# Side-chain replacements in a minibinder against phosphohistidine phosphatase

The target was phosphohistidine phosphatase.

Target sequence: MKKIYLIRHAKSSWKDETIDDFERPLNSRGKRDVAFMGKRLKLFDVKPDIIYTSPAKRAEKTAKELVKEMDYDKKKIKSIDSLFESSYEQYMELIHATDDQYTEIFIIAHNPTITEVGERLSGAILSNIPTCAIVCISFDVESFKEITEESGHILFFDYPKKHLKD

Starting binder sequence: HLSDEELGKLFKNEEVVKFLAQIIESIFSKMRELARKEGSYEARFLYRKRVNEMEDLIGYIVDKFELSEELEGYFDEAMDKISVQ

This is the structural model for those sequences.
Amino acid sequence: MKKIYLIRHAKSSWKDETIDDFERPLNSRGKRDVAFMGKRLKLFDVKPDIIYTSPAKRAEKTAKELVKEMDYDKKKIKSIDSLFESSYEQYMELIHATDDQYTEIFIIAHNPTITEVGERLSGAILSNIPTCAIVCISFDVESFKEITEESGHILFFDYPKKHLKD
Amino acid sequence: HLSDEELGKLFKNEEVVKFLAQIIESIFSKMRELARKEGSYEARFLYRKRVNEMEDLIGYIVDKFELSEELEGYFDEAMDKISVQ
Repeated sequence: MKKIYLIRHAKSSWKDETIDDFERPLNSRGKRDVAFMGKRLKLFDVKPDIIYTSPAKRAEKTAKELVKEMDYDKKKIKSIDSLFESSYEQYMELIHATDDQYTEIFIIAHNPTITEVGERLSGAILSNIPTCAIVCISFDVESFKEITEESGHILFFDYPKKHLKD
Repeated sequence: HLSDEELGKLFKNEEVVKFLAQIIESIFSKMRELARKEGSYEARFLYRKRVNEMEDLIGYIVDKFELSEELEGYFDEAMDKISVQ
């Protein structure tokens, strides 16, 4: 069995109009949301074998803050250039190249493509994955190379706003 | 053409923000309905792209004009409704 956690980066700041999009940091809400979601991942004892992230500052910072809250090894974070301005095909290349000794992986990246990947791999309709959301998809396969369209199913879809009324 | 000062005054007015949020929700709900009826991958992808572009515009407005969490909440509520289903 393989699991892929698709994670949209936390909310970024527009306060500094002088910086490139690539360099935009998280805003205060984004920092709170990633801390909250990291604690939830720790509560459920989620332990990815590797964390792939887009190189954009907002995605890398999301990865670093999740790892901090999960009390996890930050050396398992890998920056993957093709996750910035990516395509479904580039996600599939990354997934198929993943070491089969791994069971659970994180992919931290961007809409709209991350939602597309979630929908095509699971066959579900997600509409739009909100910032700092986590979509866990499981696949009844022995190798990441066996992962294809509609070969997985969503185990859960979690996001910060889901819990504001809990 | 409104100045930054004039826009700031408008975006701090609760009724203006509520009305804008209602307009956004209404227009995007229609766009979503049309994308669902076509049903193609391309139509749904384009809808999601438009939602994400609106998210970015709202983020810019909230940060530039320093909207309160209450005022941002009206936009958040509209965006939630157009982002699911």

All structures and binding changes described here were predicted by computation, and none was measured.

## 1. Asp56Phe

The binder mutant Asp56Phe was flagged for lower predicted affinity than the starting design. Asp56, on helix 3, rested against target Trp14, and phenylalanine did the same. Pairing aromatic rings is often favorable, but the larger side chain found no new partner, and the contacts did not explain the decline. The starting design remained the incumbent, the best design so far.

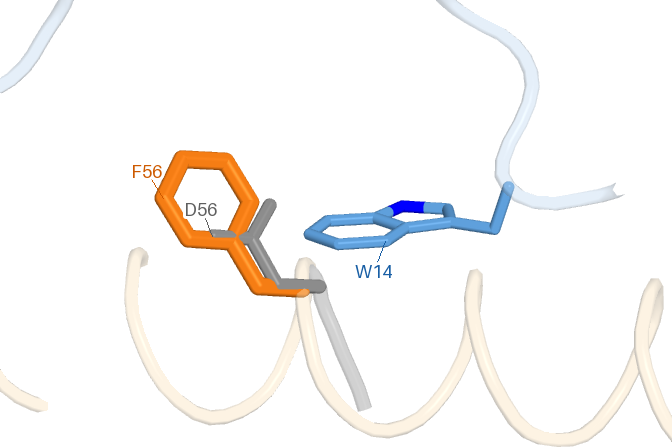
Asp56Phe beside target Trp14, with the old side chain in gray, the new one in orange and the target in blue. The close-ups each come from a single predicted structure, whose polar contacts are dashed; the description keeps to bonds found in a majority of the models.

## 2. Arg36Gln + Val51Ala

According to the model, Arg36Gln + Val51Ala probably left recognition of the target intact. Neither arginine nor glutamine at position 36, on helix 2, made a lasting contact. Alanine on helix 3 gave up the faint touch of Val51 on target Asn128, and the backbone of binder Gln85 lost its hydrogen bond to target Ser127. These interactions apparently mattered little here, and the incumbent stood.

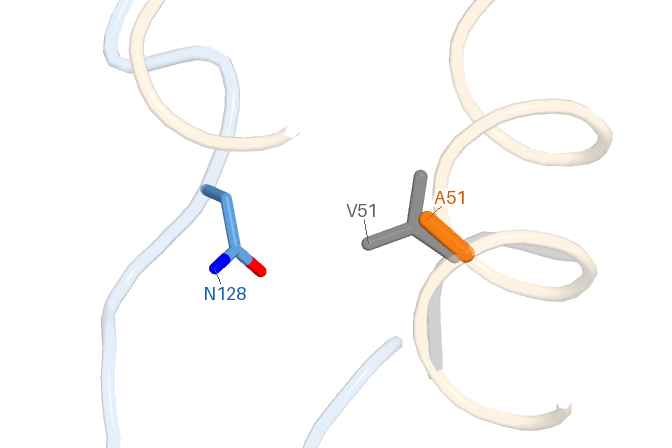
Val51Ala near target Asn128.

## 3. Asp76Tyr

With Asp76Tyr on the binder, predicted affinity decreased relative to the incumbent. Asp76, on helix 4, had formed salt bridges with target Arg29 and Lys161, whereas tyrosine only grazed target Lys11 and Lys161. A neutral ring was probably a poor substitute for a carboxylate facing this positively charged patch. Aspartate was kept.

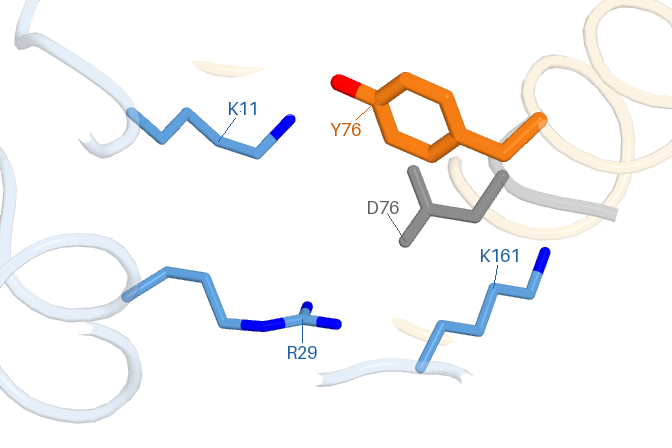
Asp76Tyr with target Lys11, Arg29 and Lys161.

## 4. Asn52Thr + Asp80Leu

For Asn52Thr + Asp80Leu, the predicted consequence was improved binding. On helix 3, Asn52 had packed against and hydrogen-bonded to target Asn111, while threonine only brushed target Arg8, Asn111 and Asn128. On helix 4, Leu80 exchanged the aspartate's salt bridge with target Lys161 for packing against target Tyr159, an aromatic surface suited to a nonpolar partner.

Elsewhere, binder Arg36 gained a hydrogen bond to target Ser127, and binder Arg48 and Val51 settled against target Glu116 and Asn128, respectively. Binder Tyr41 lost its hold on target Glu116, and binder Lys64 its salt bridge with target Glu17. New packing may have outweighed the losses, but neither replacement could be credited alone. The double mutant became the incumbent.

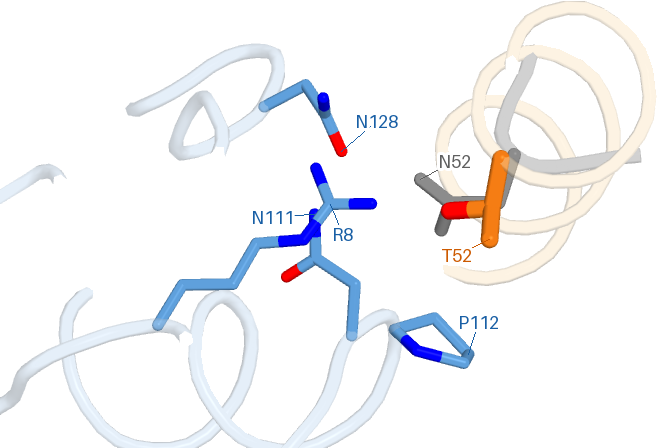
Asn52Thr among target Arg8, Asn111, Pro112 and Asn128.

## 5. Arg48Tyr

When Arg48Tyr was examined, the prediction was greatly enhanced binding. Arg48, on helix 3, had lain across target Pro112, Thr115, Glu116, Ser127 and Asn128 and formed a salt bridge with Glu119. Tyrosine kept most of that packing and hydrogen-bonded to target Glu119 and the backbone of Ser127.

Binder Thr52 also gained a hydrogen bond to target Asn111. The backbones of binder Ile82 and Ser83 bonded to target Ser127, which lost its bond to binder Arg36. This partly nonpolar site may have accommodated a neutral residue more readily than a long, charged one. The mutant became the incumbent.

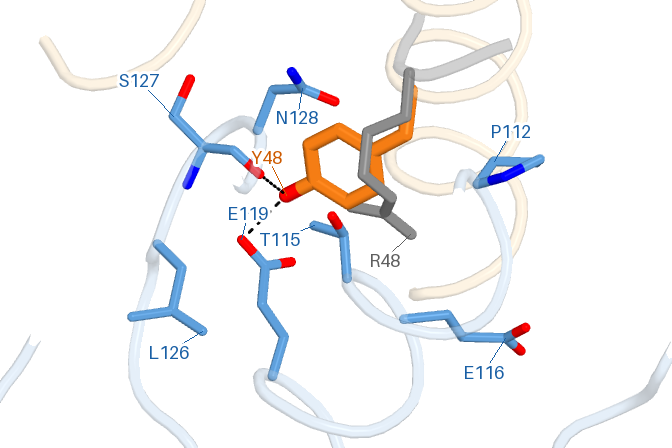
Arg48Tyr with target Pro112, Thr115, Glu116, Glu119, Leu126, Ser127 and Asn128.

## 6. Gly59Asp + Ser83Glu

Computation for Gly59Asp + Ser83Glu gave essentially unaltered binding. Gly59, on helix 3, had only skimmed target Trp14, whereas aspartate formed a salt bridge with target Lys11. On helix 4, Glu83 kept the backbone bonds to target Ser127 and Asn128 but lost serine's side-chain bond to Asn128. It also paired with target Lys161, as binder Asp76 lost that same partner. The exchange, together with the cost of stripping water from charged groups, may have cancelled any benefit. Neither replacement was kept.

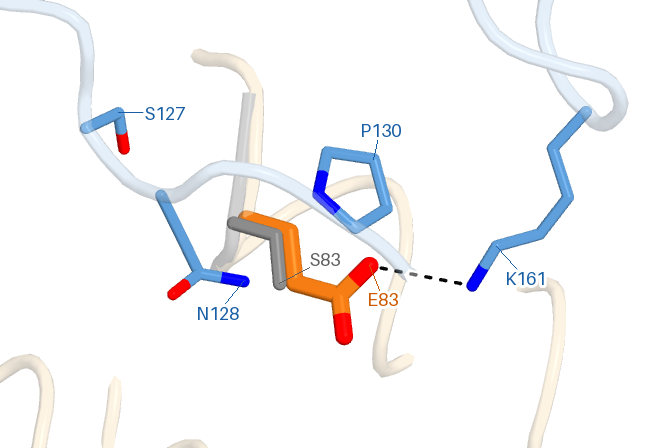
Ser83Glu near target Ser127, Asn128, Pro130 and Lys161.

## 7. Gln85Thr

The Gln85Thr mutant registered as flat in predicted affinity. Gln85, in the binder's terminal loop, had made only glancing contact with target Ser127, and threonine had no persistent partner. Binder Tyr48 also lost its packing against target Pro112, at no evident cost. The incumbent was unchanged.

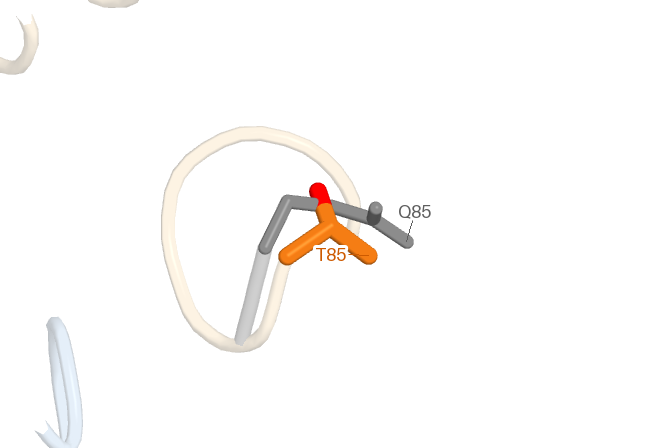
Gln85Thr, with no target residue near enough to be drawn.

## 8. Gln85Ser

The model indicated that Gln85Ser probably preserved recognition of the target. Serine, like glutamine, scarcely reached target Ser127, while binder Tyr48 lost its packing against target Pro112 and its bond to the Ser127 backbone. Taken with the threonine mutant, this suggested that the terminal side chain contributed little. Gln85 stayed.

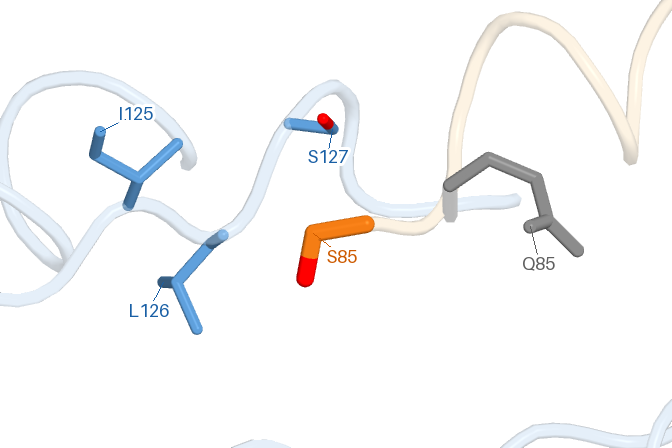
Gln85Ser beside target Ile125, Leu126 and Ser127.

## 9. Tyr48Ala

With Tyr48Ala on the binder, predicted affinity increased relative to the incumbent. Of tyrosine's broad set of contacts, alanine retained only the packing against target Thr115. The backbone bonds from binder Ile82 and Ser83 to the target's Ser127–Asn128 stretch also disappeared. On helix 2, however, binder Arg32 now leaned on target Ser127, and binder Arg36 packed against target Ile125 and hydrogen-bonded to Ser127.

The contacts at position 48 alone did not explain the gain. Alanine favors helices, and its small size may have let neighboring surfaces fit differently. Since tyrosine had surpassed arginine and alanine surpassed tyrosine, removing the arginine may have mattered more than adding a ring. This mutant became the incumbent.

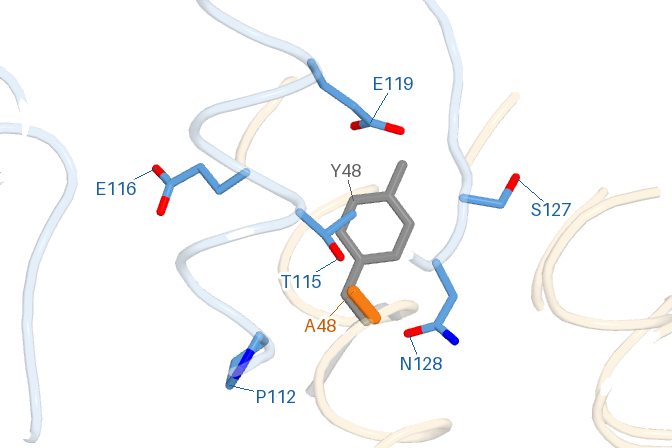
Tyr48Ala with target Pro112, Thr115, Glu116, Glu119, Ser127 and Asn128.

## 10. Arg44Lys + Phe45Tyr

In the case of Arg44Lys + Phe45Tyr, modelled binding held steady. Both were conservative replacements on helix 3. Lys44 still lay against target Glu119, though without the salt bridge, and Tyr45 covered target Pro112 and Glu116 as phenylalanine had. Binder Arg32 lost its packing against target Ser127, and binder Asp63 its bond to the backbone of target Lys15. The preserved packing may have sufficed, but neither replacement was carried forward.

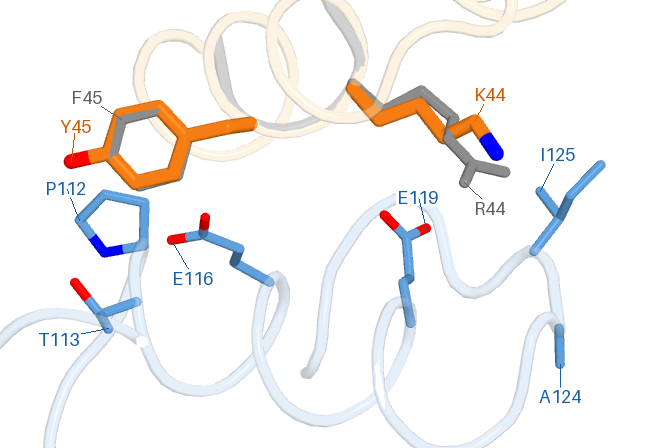
Arg44Lys + Phe45Tyr with target Pro112, Thr113, Glu116, Glu119, Ala124 and Ile125.

## 11. Glu69Trp

For Glu69Trp, the prediction was sharply reduced binding. Glu69, on helix 4, had formed a salt bridge with target Arg32. The mutant could not be placed reliably on the target, so its contacts were unknown. Exchanging a complementary charge for a bulky ring plausibly removed an anchor, although an effect on the binder's own fold could not be excluded. Glu69 was retained.

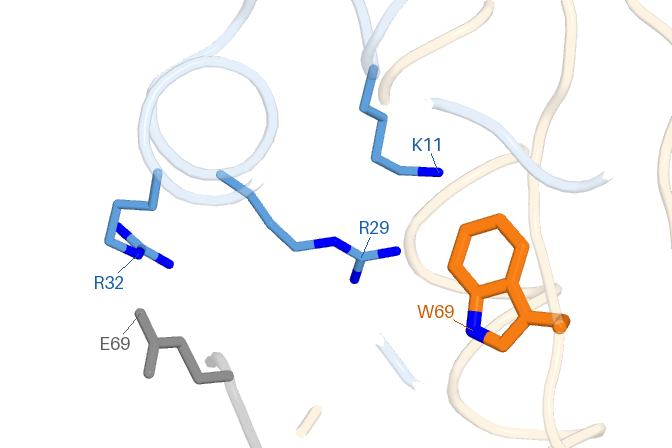
Glu69Trp laid onto the incumbent's pose, with target Lys11, Arg29 and Arg32.

## 12. Tyr47Gly

Tyr47Gly was computed to bind the target more weakly. Tyr47 had packed against target Ser127, whereas glycine made no stable contact. Binder Tyr41 also lost its packing against target Glu119, and binder Thr52 and Asp63 lost hydrogen bonds to target Asn111 and the Lys15 backbone, respectively. Besides removing the ring, flexible glycine may have loosened helix 3. The incumbent stood.

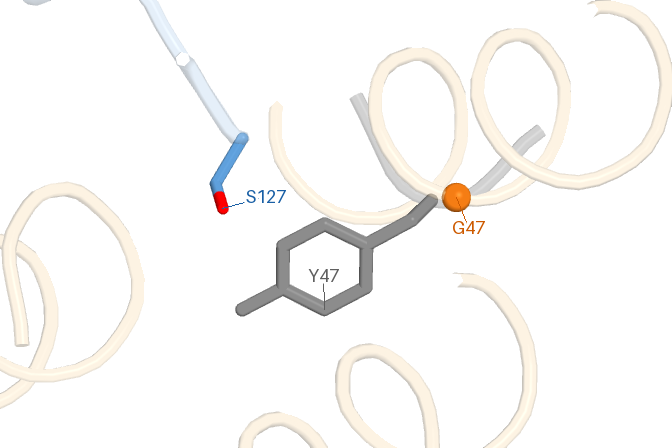
Tyr47Gly beside target Ser127.

## 13. Thr52Ile

The Thr52Ile mutant showed a drop in predicted affinity. Isoleucine still packed against target Asn111 but lacked the hydroxyl with which threonine had bonded to it, a likely source of the decline. Elsewhere, binder Ser83 regained its backbone bond with target Asn128, while binder Tyr60 lost its packing against target Trp14. Threonine was kept.

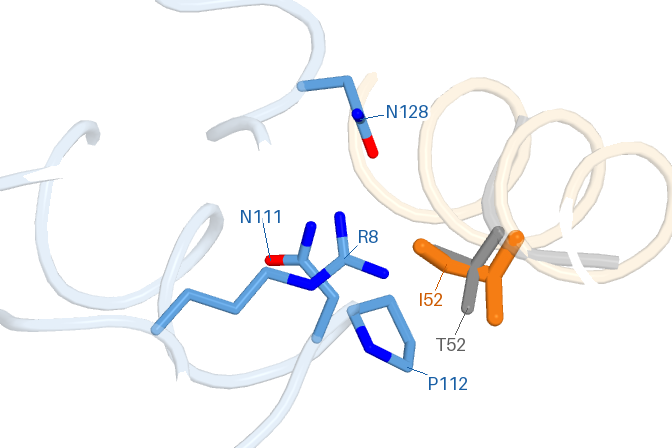
Thr52Ile among target Arg8, Asn111, Pro112 and Asn128.

## 14. Ser83His

By the model's estimate, Ser83His probably impaired recognition of the target. Histidine kept serine's packing and hydrogen bonding with target Asn128 and also reached target Pro130, but binder Glu55 lost its own bond to Asn128. The ring may have disturbed this polar network, although bulk alone was a doubtful explanation, since glutamate had been tolerated here alongside Gly59Asp. Ser83 remained.

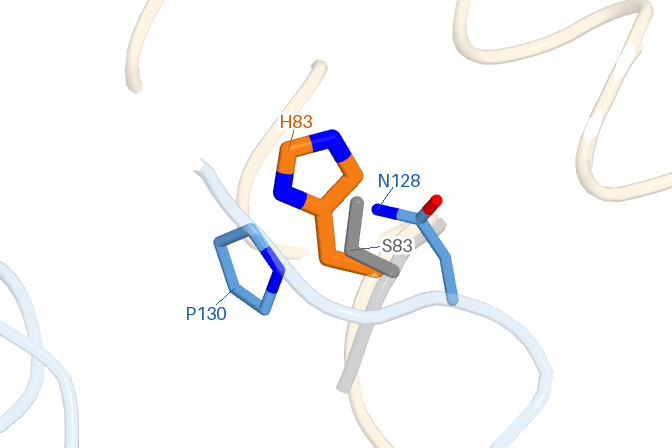
Ser83His near target Asn128 and Pro130.

## 15. Tyr47Leu + Thr52Val

With Tyr47Leu + Thr52Val, predicted affinity fell below that of the incumbent. Leucine only grazed target Ser127, where tyrosine had packed, and valine touched target Asn111 without a hydrogen bond. New packing of binder Ala48 against target Pro112 did not compensate. The loss could not be divided between the replacements, but it agreed with the results for Tyr47Gly and Thr52Ile. Neither was adopted.

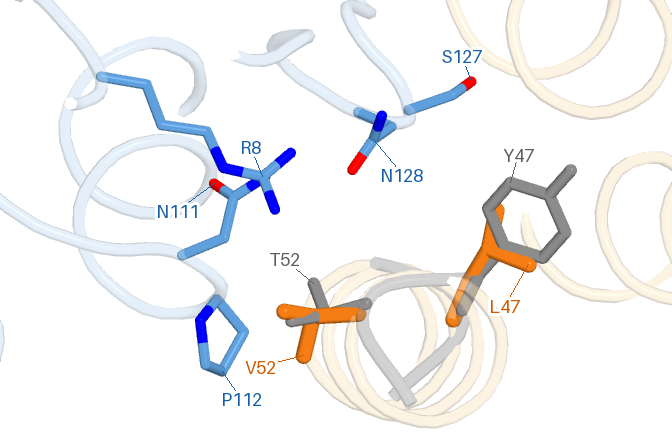
Tyr47Leu + Thr52Val with target Arg8, Asn111, Pro112, Ser127 and Asn128.

## The resulting design and the target's preferences

The best design carried Tyr48's successor Ala48 together with Thr52 and Leu80. Relative to the start it was Arg48Ala + Asn52Thr + Asp80Leu, with far better predicted binding and a confidently modelled interface.

Final binder sequence: HLSDEELGKLFKNEEVVKFLAQIIESIFSKMRELARKEGSYEARFLYAKRVTEMEDLIGYIVDKFELSEELEGYFDEAMLKISVQ

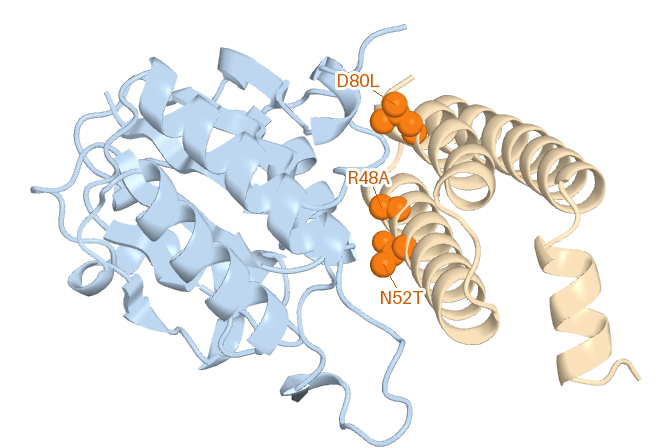
The final complex, with the target in pale blue, the binder in pale orange and the side chains that differ from the start as orange spheres.

The predictions favored an interface carried by binder helices 3 and 4. On helix 4, acidic Glu69, Glu72 and Asp76 faced the target's basic Arg32, Arg29 and Lys161, and aromatic replacements at 69 and 76 were penalized. Nonpolar binder Leu80 and Val84 met the surface around target Tyr159, although leucine was never tested alone.

On helix 3, the predictions favored a large ring at 47, small neutral alanine over tyrosine and especially arginine at 48, and threonine's hydroxyl at 52 for target Asn111. Binder Phe45 covered target Pro112, binder Glu55 paired with target Arg8, and binder Asp56, Tyr60 and Asp63 gathered around target Trp14. The choices to avoid were glycine at 47, a purely nonpolar side chain at 52, phenylalanine at 56 and, on helix 4, histidine at 83.